Target (a GIY-YIG nuclease family protein from Pseudomonadota, possibly a single domain): MTPFYTVKLTLIENKKGKTLETQLRKIININEFPDAIGAYIIRYENHCISRLNGKSTILKIGCTTKSFKNRFKNYNHQSDITIPGWNLYEILRTRTQKTNARVMYFLAHLSQGDNILIDFYLSDTEKKPQDLEQLLIKEYIEQHWELPPLNFGMK

Starting minibinder (65 residues): MSEKARRLRRAARRVQRRLEYLKNGKPPPGDDDDDDDDDDDDKSRIKRLEFILKVFEDQLGKLSQ

Here is the predicted structure of the unmutated complex.
Amino acid sequence: MTPFYTVKLTLIENKKGKTLETQLRKIININEFPDAIGAYIIRYENHCISRLNGKSTILKIGCTTKSFKNRFKNYNHQSDITIPGWNLYEILRTRTQKTNARVMYFLAHLSQGDNILIDFYLSDTEKKPQDLEQLLIKEYIEQHWELPPLNFGMK
Amino acid sequence: MSEKARRLRRAARRVQRRLEYLKNGKPPPGDDDDDDDDDDDDKSRIKRLEFILKVFEDQLGKLSQ
């Protein structure tokens, strides 16, 4: 399935921060994200991750029923966004209900040799966000025999 | 049993275990990161996992010949 729109993940200063700590951190830039609902893929641009079968650039497959902007604004949740410079071990060692935001923020900093892209697949009256997500997940599992590494926190 | 079948069965059992926790109103074991955003309810999470489990089980069925 061909994505409708692809953006490069970038970070911007937290202009709405209310404490000194929140004002010193960066958040995911959602300005160019579509005002729509549907499914999305978070992936490396070129770097491939070894899978049980083959290779893939894909990090996560998901969907939203409210909006892509709202979904990725949640990745910027204040309690889960770490100060730049945290290592992967420290992130994985802490328990949080919002680990996705923390992991995505950390992966954005770790992608220095490659870019993180987000592919958006827009819903219509016939294909709902969950239908699009299911098709993408089914294709991934059929090809690679497992979920993407960031689905379920794959430990 | 093939390596593929072993891996698919392990993945299916992980999904099945998570389904049992959600259906019983218990938190899943470990630090598990739901692939949904904060606005999903438990019914939607269960439906997604049931779909995923079926995909793994269908793949296993193809290997049984």

The site combined a hydrophobic patch on the target (Leu52, Ile137, Ile141, Trp145, Leu147, Phe152) with polar neighbours such as Arg71, Glu133 and Lys155. The binder met it with two helices joined by an aspartate-rich loop. All structures and binding effects here were computed, not measured.

Each candidate was compared with the parent, the best design so far. Substitutions are always in the binder, and the residues they touch are the target's.

The first candidate was Arg18Tyr + Asp37Phe + Arg48Phe. Arg18 had rested on Phe152 and Asp37 on Arg71, while Arg48 had a salt bridge to Glu133. My guess from the model was that these weakened binding greatly. The pose shifted and all the new rings gathered on Phe152, which perhaps could not compensate for the lost salt bridge.

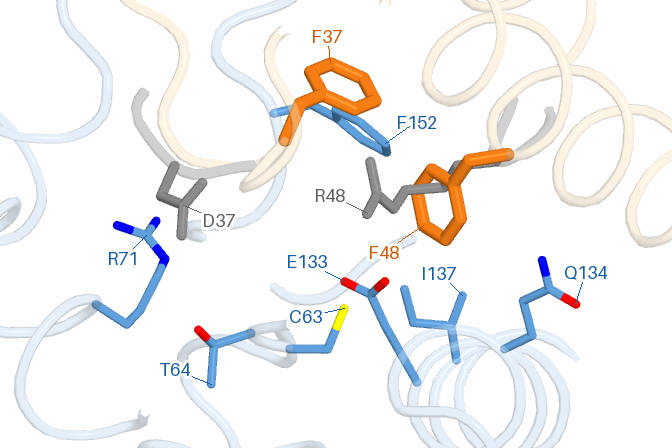
Arg48Phe and Asp37Phe near target Arg71, Glu133 and Phe152, with old side chains gray, new ones orange and target residues blue. In every panel, a dashed line is a polar contact in that particular model; some don't hold up in repeat predictions, and the text doesn't count them.

Next came Lys4Glu + Arg7Leu + Asp33Tyr, where the old residues had touched Trp145, Leu52 and Phe152/Gly153, respectively. The prediction suggested much poorer binding. Glu4 and Leu7 kept those partners, but the pose moved and Tyr33 lay against Lys98. No single cause stood out.

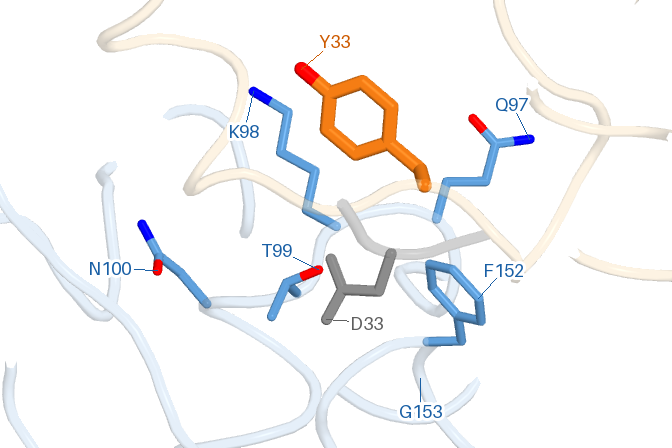
Asp33Tyr with target Lys98, Phe152 and Gly153.

Arg14Gln + Asp37Ser + Phe56Leu changed a residue grazing Met154 and Lys155, the loop's contact with Arg71, and a ring lying on Ile141 and Glu146. Predicted affinity fell sharply. The binder could not be placed reliably, so there were no contacts to interpret.

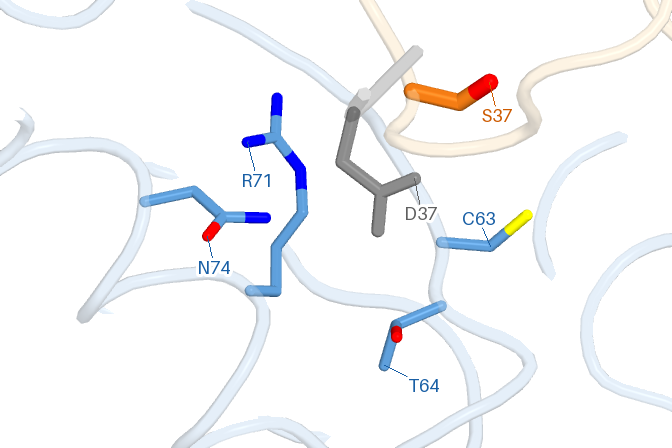
Asp37Ser, overlaid on the parent's pose, near target Arg71 and Asn74.

In Asp35Phe + Arg48Asp + Phe51Trp, the original residues had supplied a backbone hydrogen bond to Lys60, the Glu133 salt bridge, and packing on Gln134 and Lys138. I expected far weaker binding from the model, which again found no dependable pose. Placing an acid opposite Glu133 was a plausible contributor.

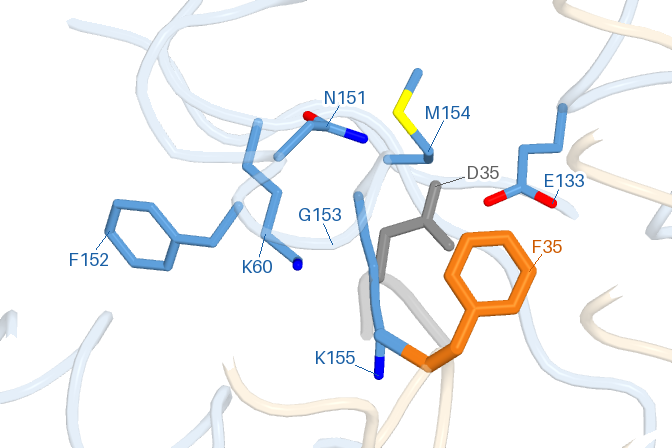
Asp35Phe near target Lys60 and Phe152.

Asp39Asn + Phe51Thr + Ile52Tyr altered contacts with Lys66, with Gln134 and Lys138, and with the hydrophobic Ile137, Leu147 and Phe152. The calculation pointed to much poorer binding. Asn39 stayed on Lys66, Thr51 lost Lys138, and Tyr52 hydrogen-bonded to Glu133 but left Phe152. Thinner hydrophobic packing may have outweighed the new bond.

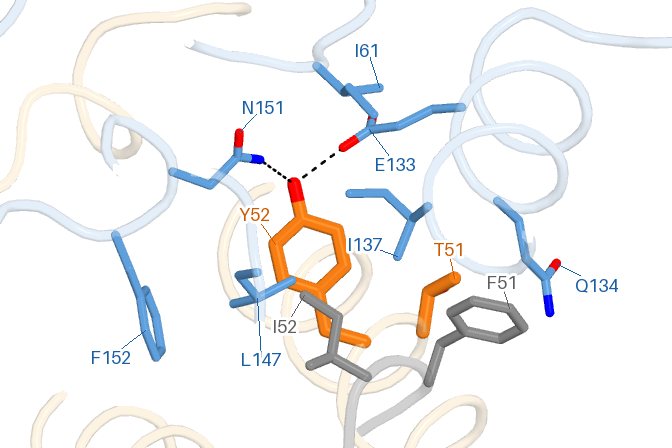
Ile52Tyr and Phe51Thr near target Glu133, Gln134 and Ile137.

With Lys4Val + Asp32Glu + Phe56Ile, Lys4 had been on Trp145, Asp32 had no steady partner, and Phe56 had covered Ile141 and Glu146. Computed affinity dropped steeply. No trustworthy complex emerged, leaving the cause open.

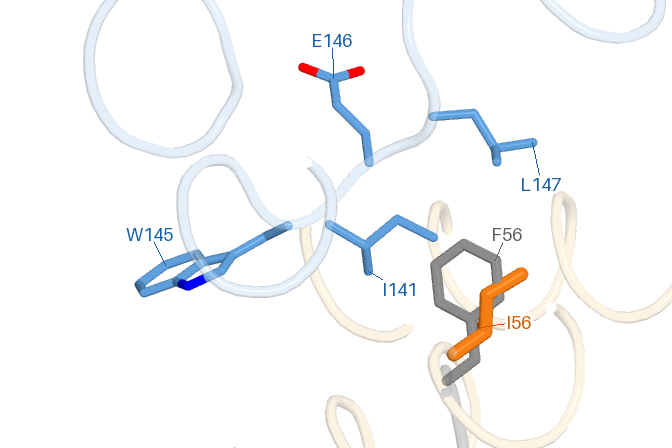
Phe56Ile beside target Ile141 and Glu146.

Leu8Met + Asp35Ser + Phe56Met replaced residues touching Trp145, Lys60 and Ile141/Glu146. My reading of the prediction was that binding stayed about the same. Met8 held Trp145, Ser35 brushed Arg71, and Met56 settled on Ile141 and Leu147. Flexible methionine apparently could stand in at both hydrophobic contacts.

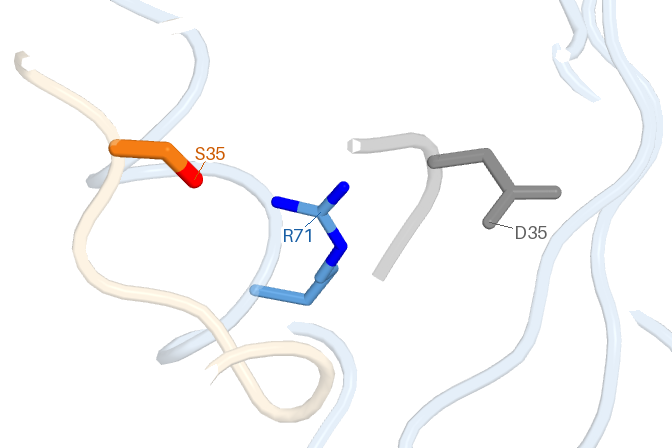
Asp35Ser near target Arg71, with the parent overlaid on the candidate's pose.

Then came Asp40Tyr + Arg48Lys + Gln59Leu. Asp40 had lacked a steady contact, Arg48 had paired with Glu133, and Gln59 had leaned on Glu142. Modelling suggested better binding, and this became the parent. In a shifted pose, Tyr40 packed on Cys63, Gln130 and Glu133 and hydrogen-bonded to that glutamate. Lys48 preserved the salt bridge, and Leu59 reached Trp145. Adding packing while keeping the charge pair probably helped, though the credit could not be divided.

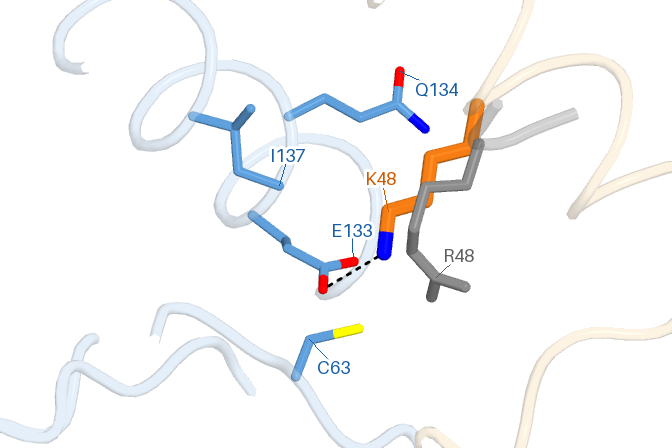
Arg48Lys near target Glu133 and Gln134.

Leu49Ile + Phe56Tyr + Leu59Phe reshaped the second helix where it met Phe152, Ile141/Glu146 and Trp145. Relative to the new parent, predicted affinity plunged. The pose was too uncertain to read, although the extra bulk at 56 and 59 might have crowded the patch.

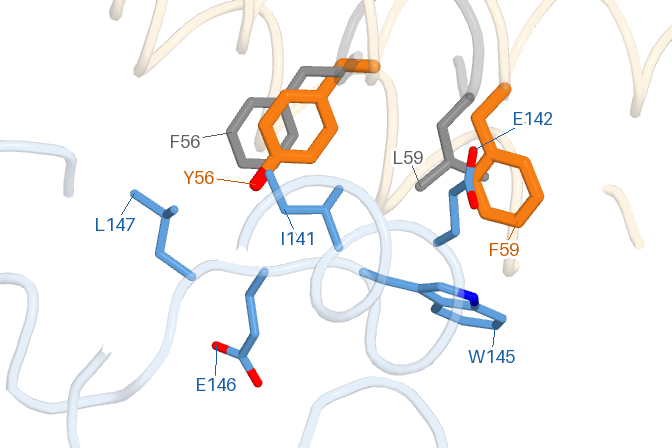
Phe56Tyr and Leu59Phe near target Ile141 and Trp145.

Before Asp39Glu + Lys48Ser + Phe51Thr, Asp39 had hydrogen-bonded to Thr64 and Thr65, Lys48 had paired with Glu133, and Phe51 had lain on Gln134 and Lys138. I took the model to mean much weaker binding. Glu39 retained only Thr65, Ser48 bonded to Gln134, and Thr51 hardly reached the target. Losing both the salt bridge and packing likely hurt.

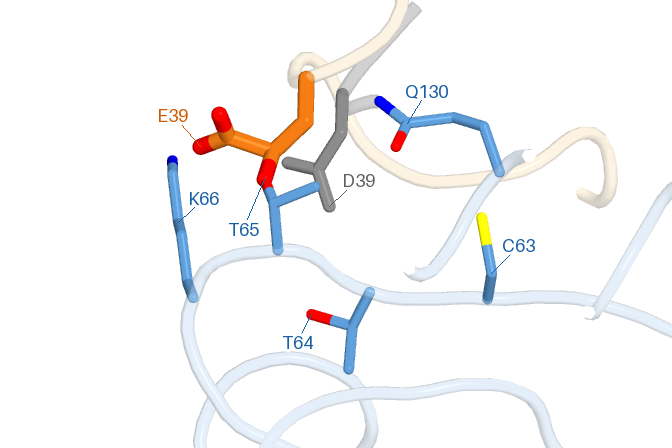
Asp39Glu beside target Thr64 and Thr65.

Lys4Ser + Leu8Met + Leu49Ile involved residues on Leu52/Trp145, Trp145 and Phe152, respectively. The calculation indicated poorer binding. Met8 stayed on Trp145, but Ser4 lost Leu52 and Ile49 had no stable partner. Since Met8 had been tolerated earlier, I suspected those lost contacts.

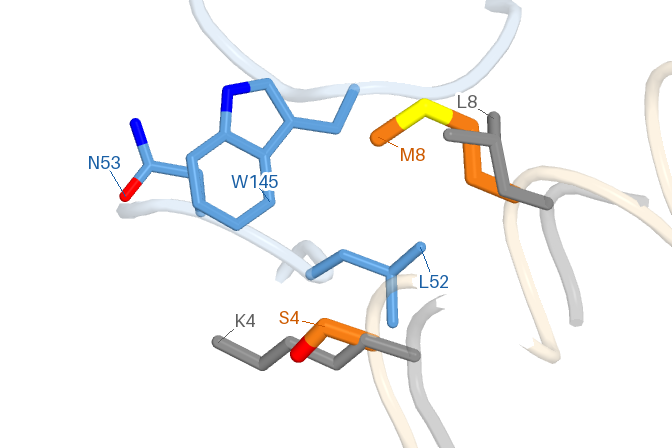
Lys4Ser and Leu8Met near target Leu52 and Trp145.

Phe51Leu, on its own, replaced the ring lying on Gln134 and Lys138. Predicted affinity rose, and the substitution was carried forward. Leu51 only skimmed those residues, but binder Ile52 gained Ile141, Tyr40 bonded to Gln134, and Asp39 formed a salt bridge with Arg71, while some other loop bonds were lost. The smaller side chain may have let its neighbours seat better. Size alone was probably not the explanation, as both Thr51 candidates had fared badly, albeit with other changes.

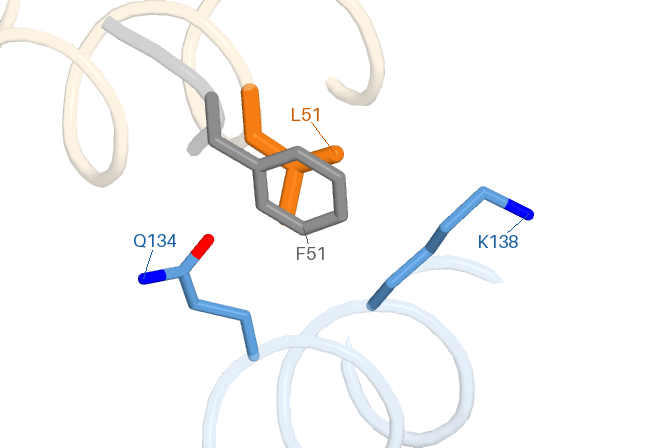
Phe51Leu beside target Gln134 and Lys138.

Phe56Lys exchanged the ring on Ile141 and Glu146 for a charged chain. My guess from the model was that this left binding essentially unchanged. Lys56 hydrogen-bonded to the backbone of Trp145, perhaps offsetting the lost packing. The ring thus looked dispensable, and the earlier setbacks involving 56 could not be blamed simply on losing it.

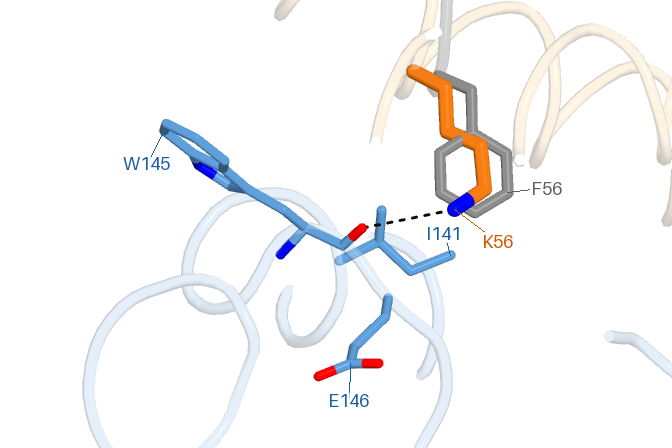
Phe56Lys near target Ile141, Trp145 and Glu146.

In Val15Leu + Lys48Arg + Leu63Met, the outgoing residues had touched Met154, Glu133/Gln134 and Trp145. Modelling suggested poorer binding. Arg48 kept the salt bridge and Met63 kept Trp145, but Leu15 only grazed Met154 and binder Ile52 came off Ile141. Looser packing was a possible reason.

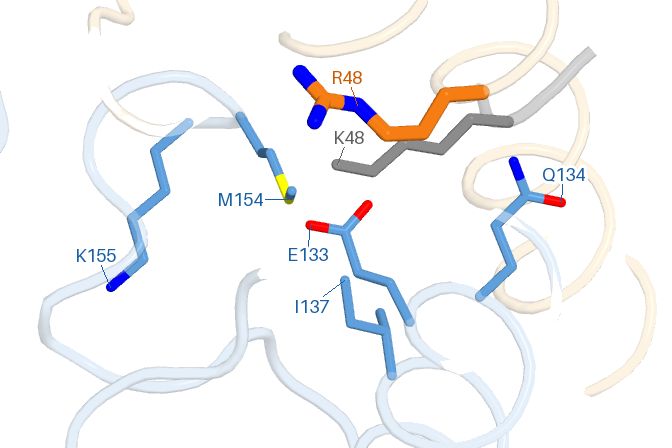
Lys48Arg near target Glu133, Gln134 and Met154.

Asp37Tyr changed a loop residue that had no steady partner in this parent. Predicted affinity stayed about level. Tyr37 found no partner either, which probably explained why it mattered so little.

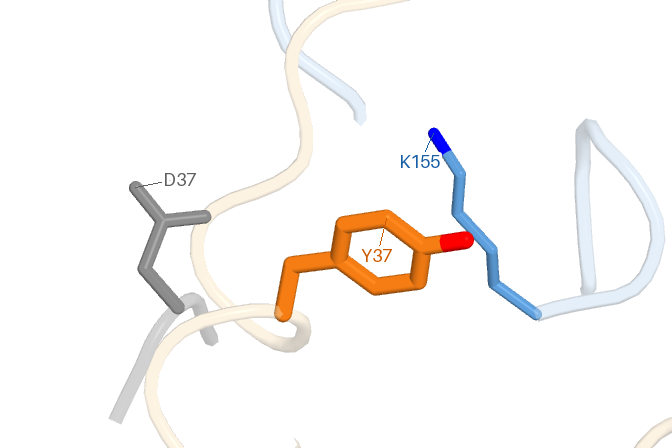
Asp37Tyr with target Lys155.

In Arg14Met + Asp34Ser + Asp39Gly, Arg14 had brushed Met154 and Asp34 had brushed Thr99. Asp39 had engaged Thr64, Thr65 and Arg71, with a backbone bond to Gln130. I expected stronger binding from the model, and this became the parent. Met14 and Ser34 remained marginal, and Gly39 kept only the backbone bond. However, binder Asp37 now bonded to Asn70, Asp33 packed on Thr99, and Arg18 packed on Met154. A more flexible, less acidic loop may have settled better, though no substitution was tested alone.

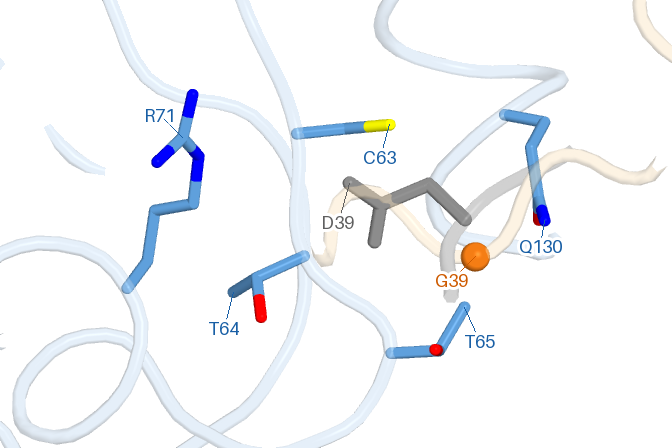
Asp39Gly near target Thr65, Arg71 and Gln130.

Asp32Ala removed an acid that had only just reached Lys98. The prediction suggested roughly unchanged binding. Ala32 lightly touched Arg95, Thr96 and Lys98, consistent with a peripheral position.

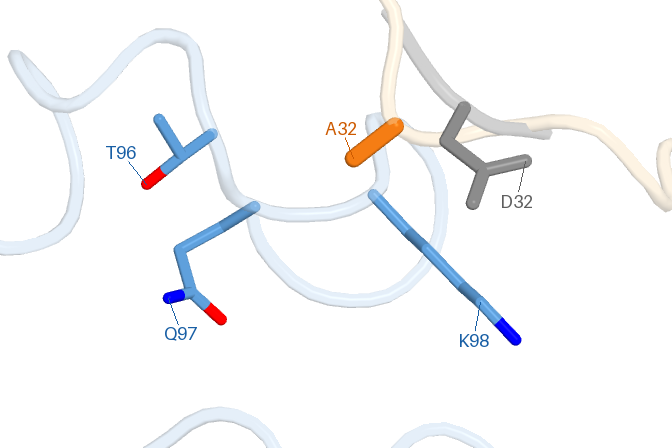
Asp32Ala near target Thr96 and Lys98.

Leu8Pro + Lys48His + Ile52Arg replaced residues that had packed on Trp145, paired with Glu133, and rested on Ile137 and Ile141. Computed affinity fell. Pro8 moved to Leu52, His48 traded the salt bridge for a hydrogen bond to Asp131, and Arg52 left Ile137 while bonding to Gln134 and the Lys155 backbone. Those polar bonds seemingly did not cover the losses, and proline may also have strained the first helix.

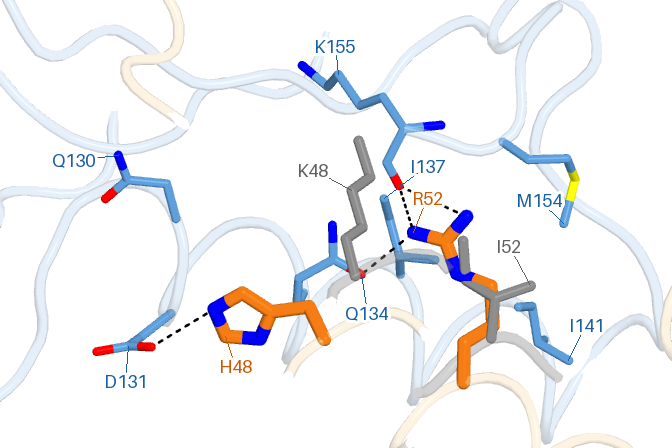
Lys48His and Ile52Arg near target Asp131, Gln134 and Ile137.

The best design overall carried Arg14Met + Asp34Ser + Asp39Gly + Asp40Tyr + Arg48Lys + Phe51Leu + Gln59Leu. It was predicted to bind far better than the start, with a confidently modelled interface.

Final sequence: MSEKARRLRRAARMVQRRLEYLKNGKPPPGDDDSDDDDGYDDKSRIKKLELILKVFEDLLGKLSQ

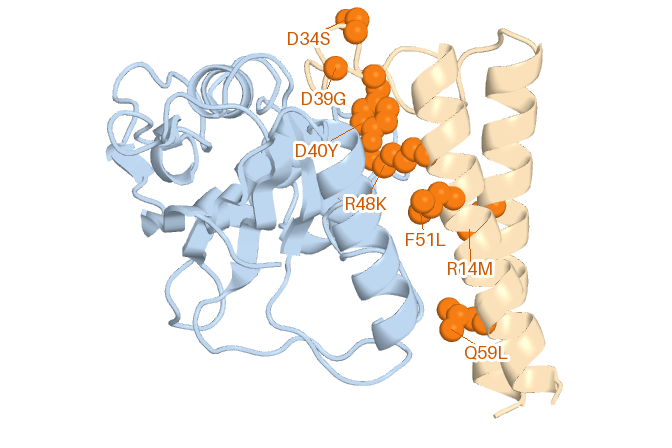
The final complex, with the target pale blue, the binder pale orange and the substituted side chains as orange spheres.

The predictions favored covering the target's hydrophobic patch with aliphatic side chains: binder Ile52 and Val55 on Ile141, with Ile52 also on Ile137, and Leu8, Leu59 and Leu63 around Trp145. Binder Lys4 and Arg7 lay on target Leu52, while Val15, Arg18 and Leu49 met Met154. Position 51 did better with leucine than phenylalanine, and 56 accepted methionine or lysine.

On the polar side, they favored lysine at 48 and tyrosine at 40, both engaging target Glu133. The best loop had glycine at 39 bonding through its backbone to Gln130, Asp33 and Asp36 pairing with Lys155, and Asp37 reaching Asn70, Arg71 and Asn74.

The changes to avoid, all inferred from combined substitutions, were losing the positive charge at 48, placing large polar residues at 52, using threonine or tryptophan at 51, and swapping Leu49 for isoleucine.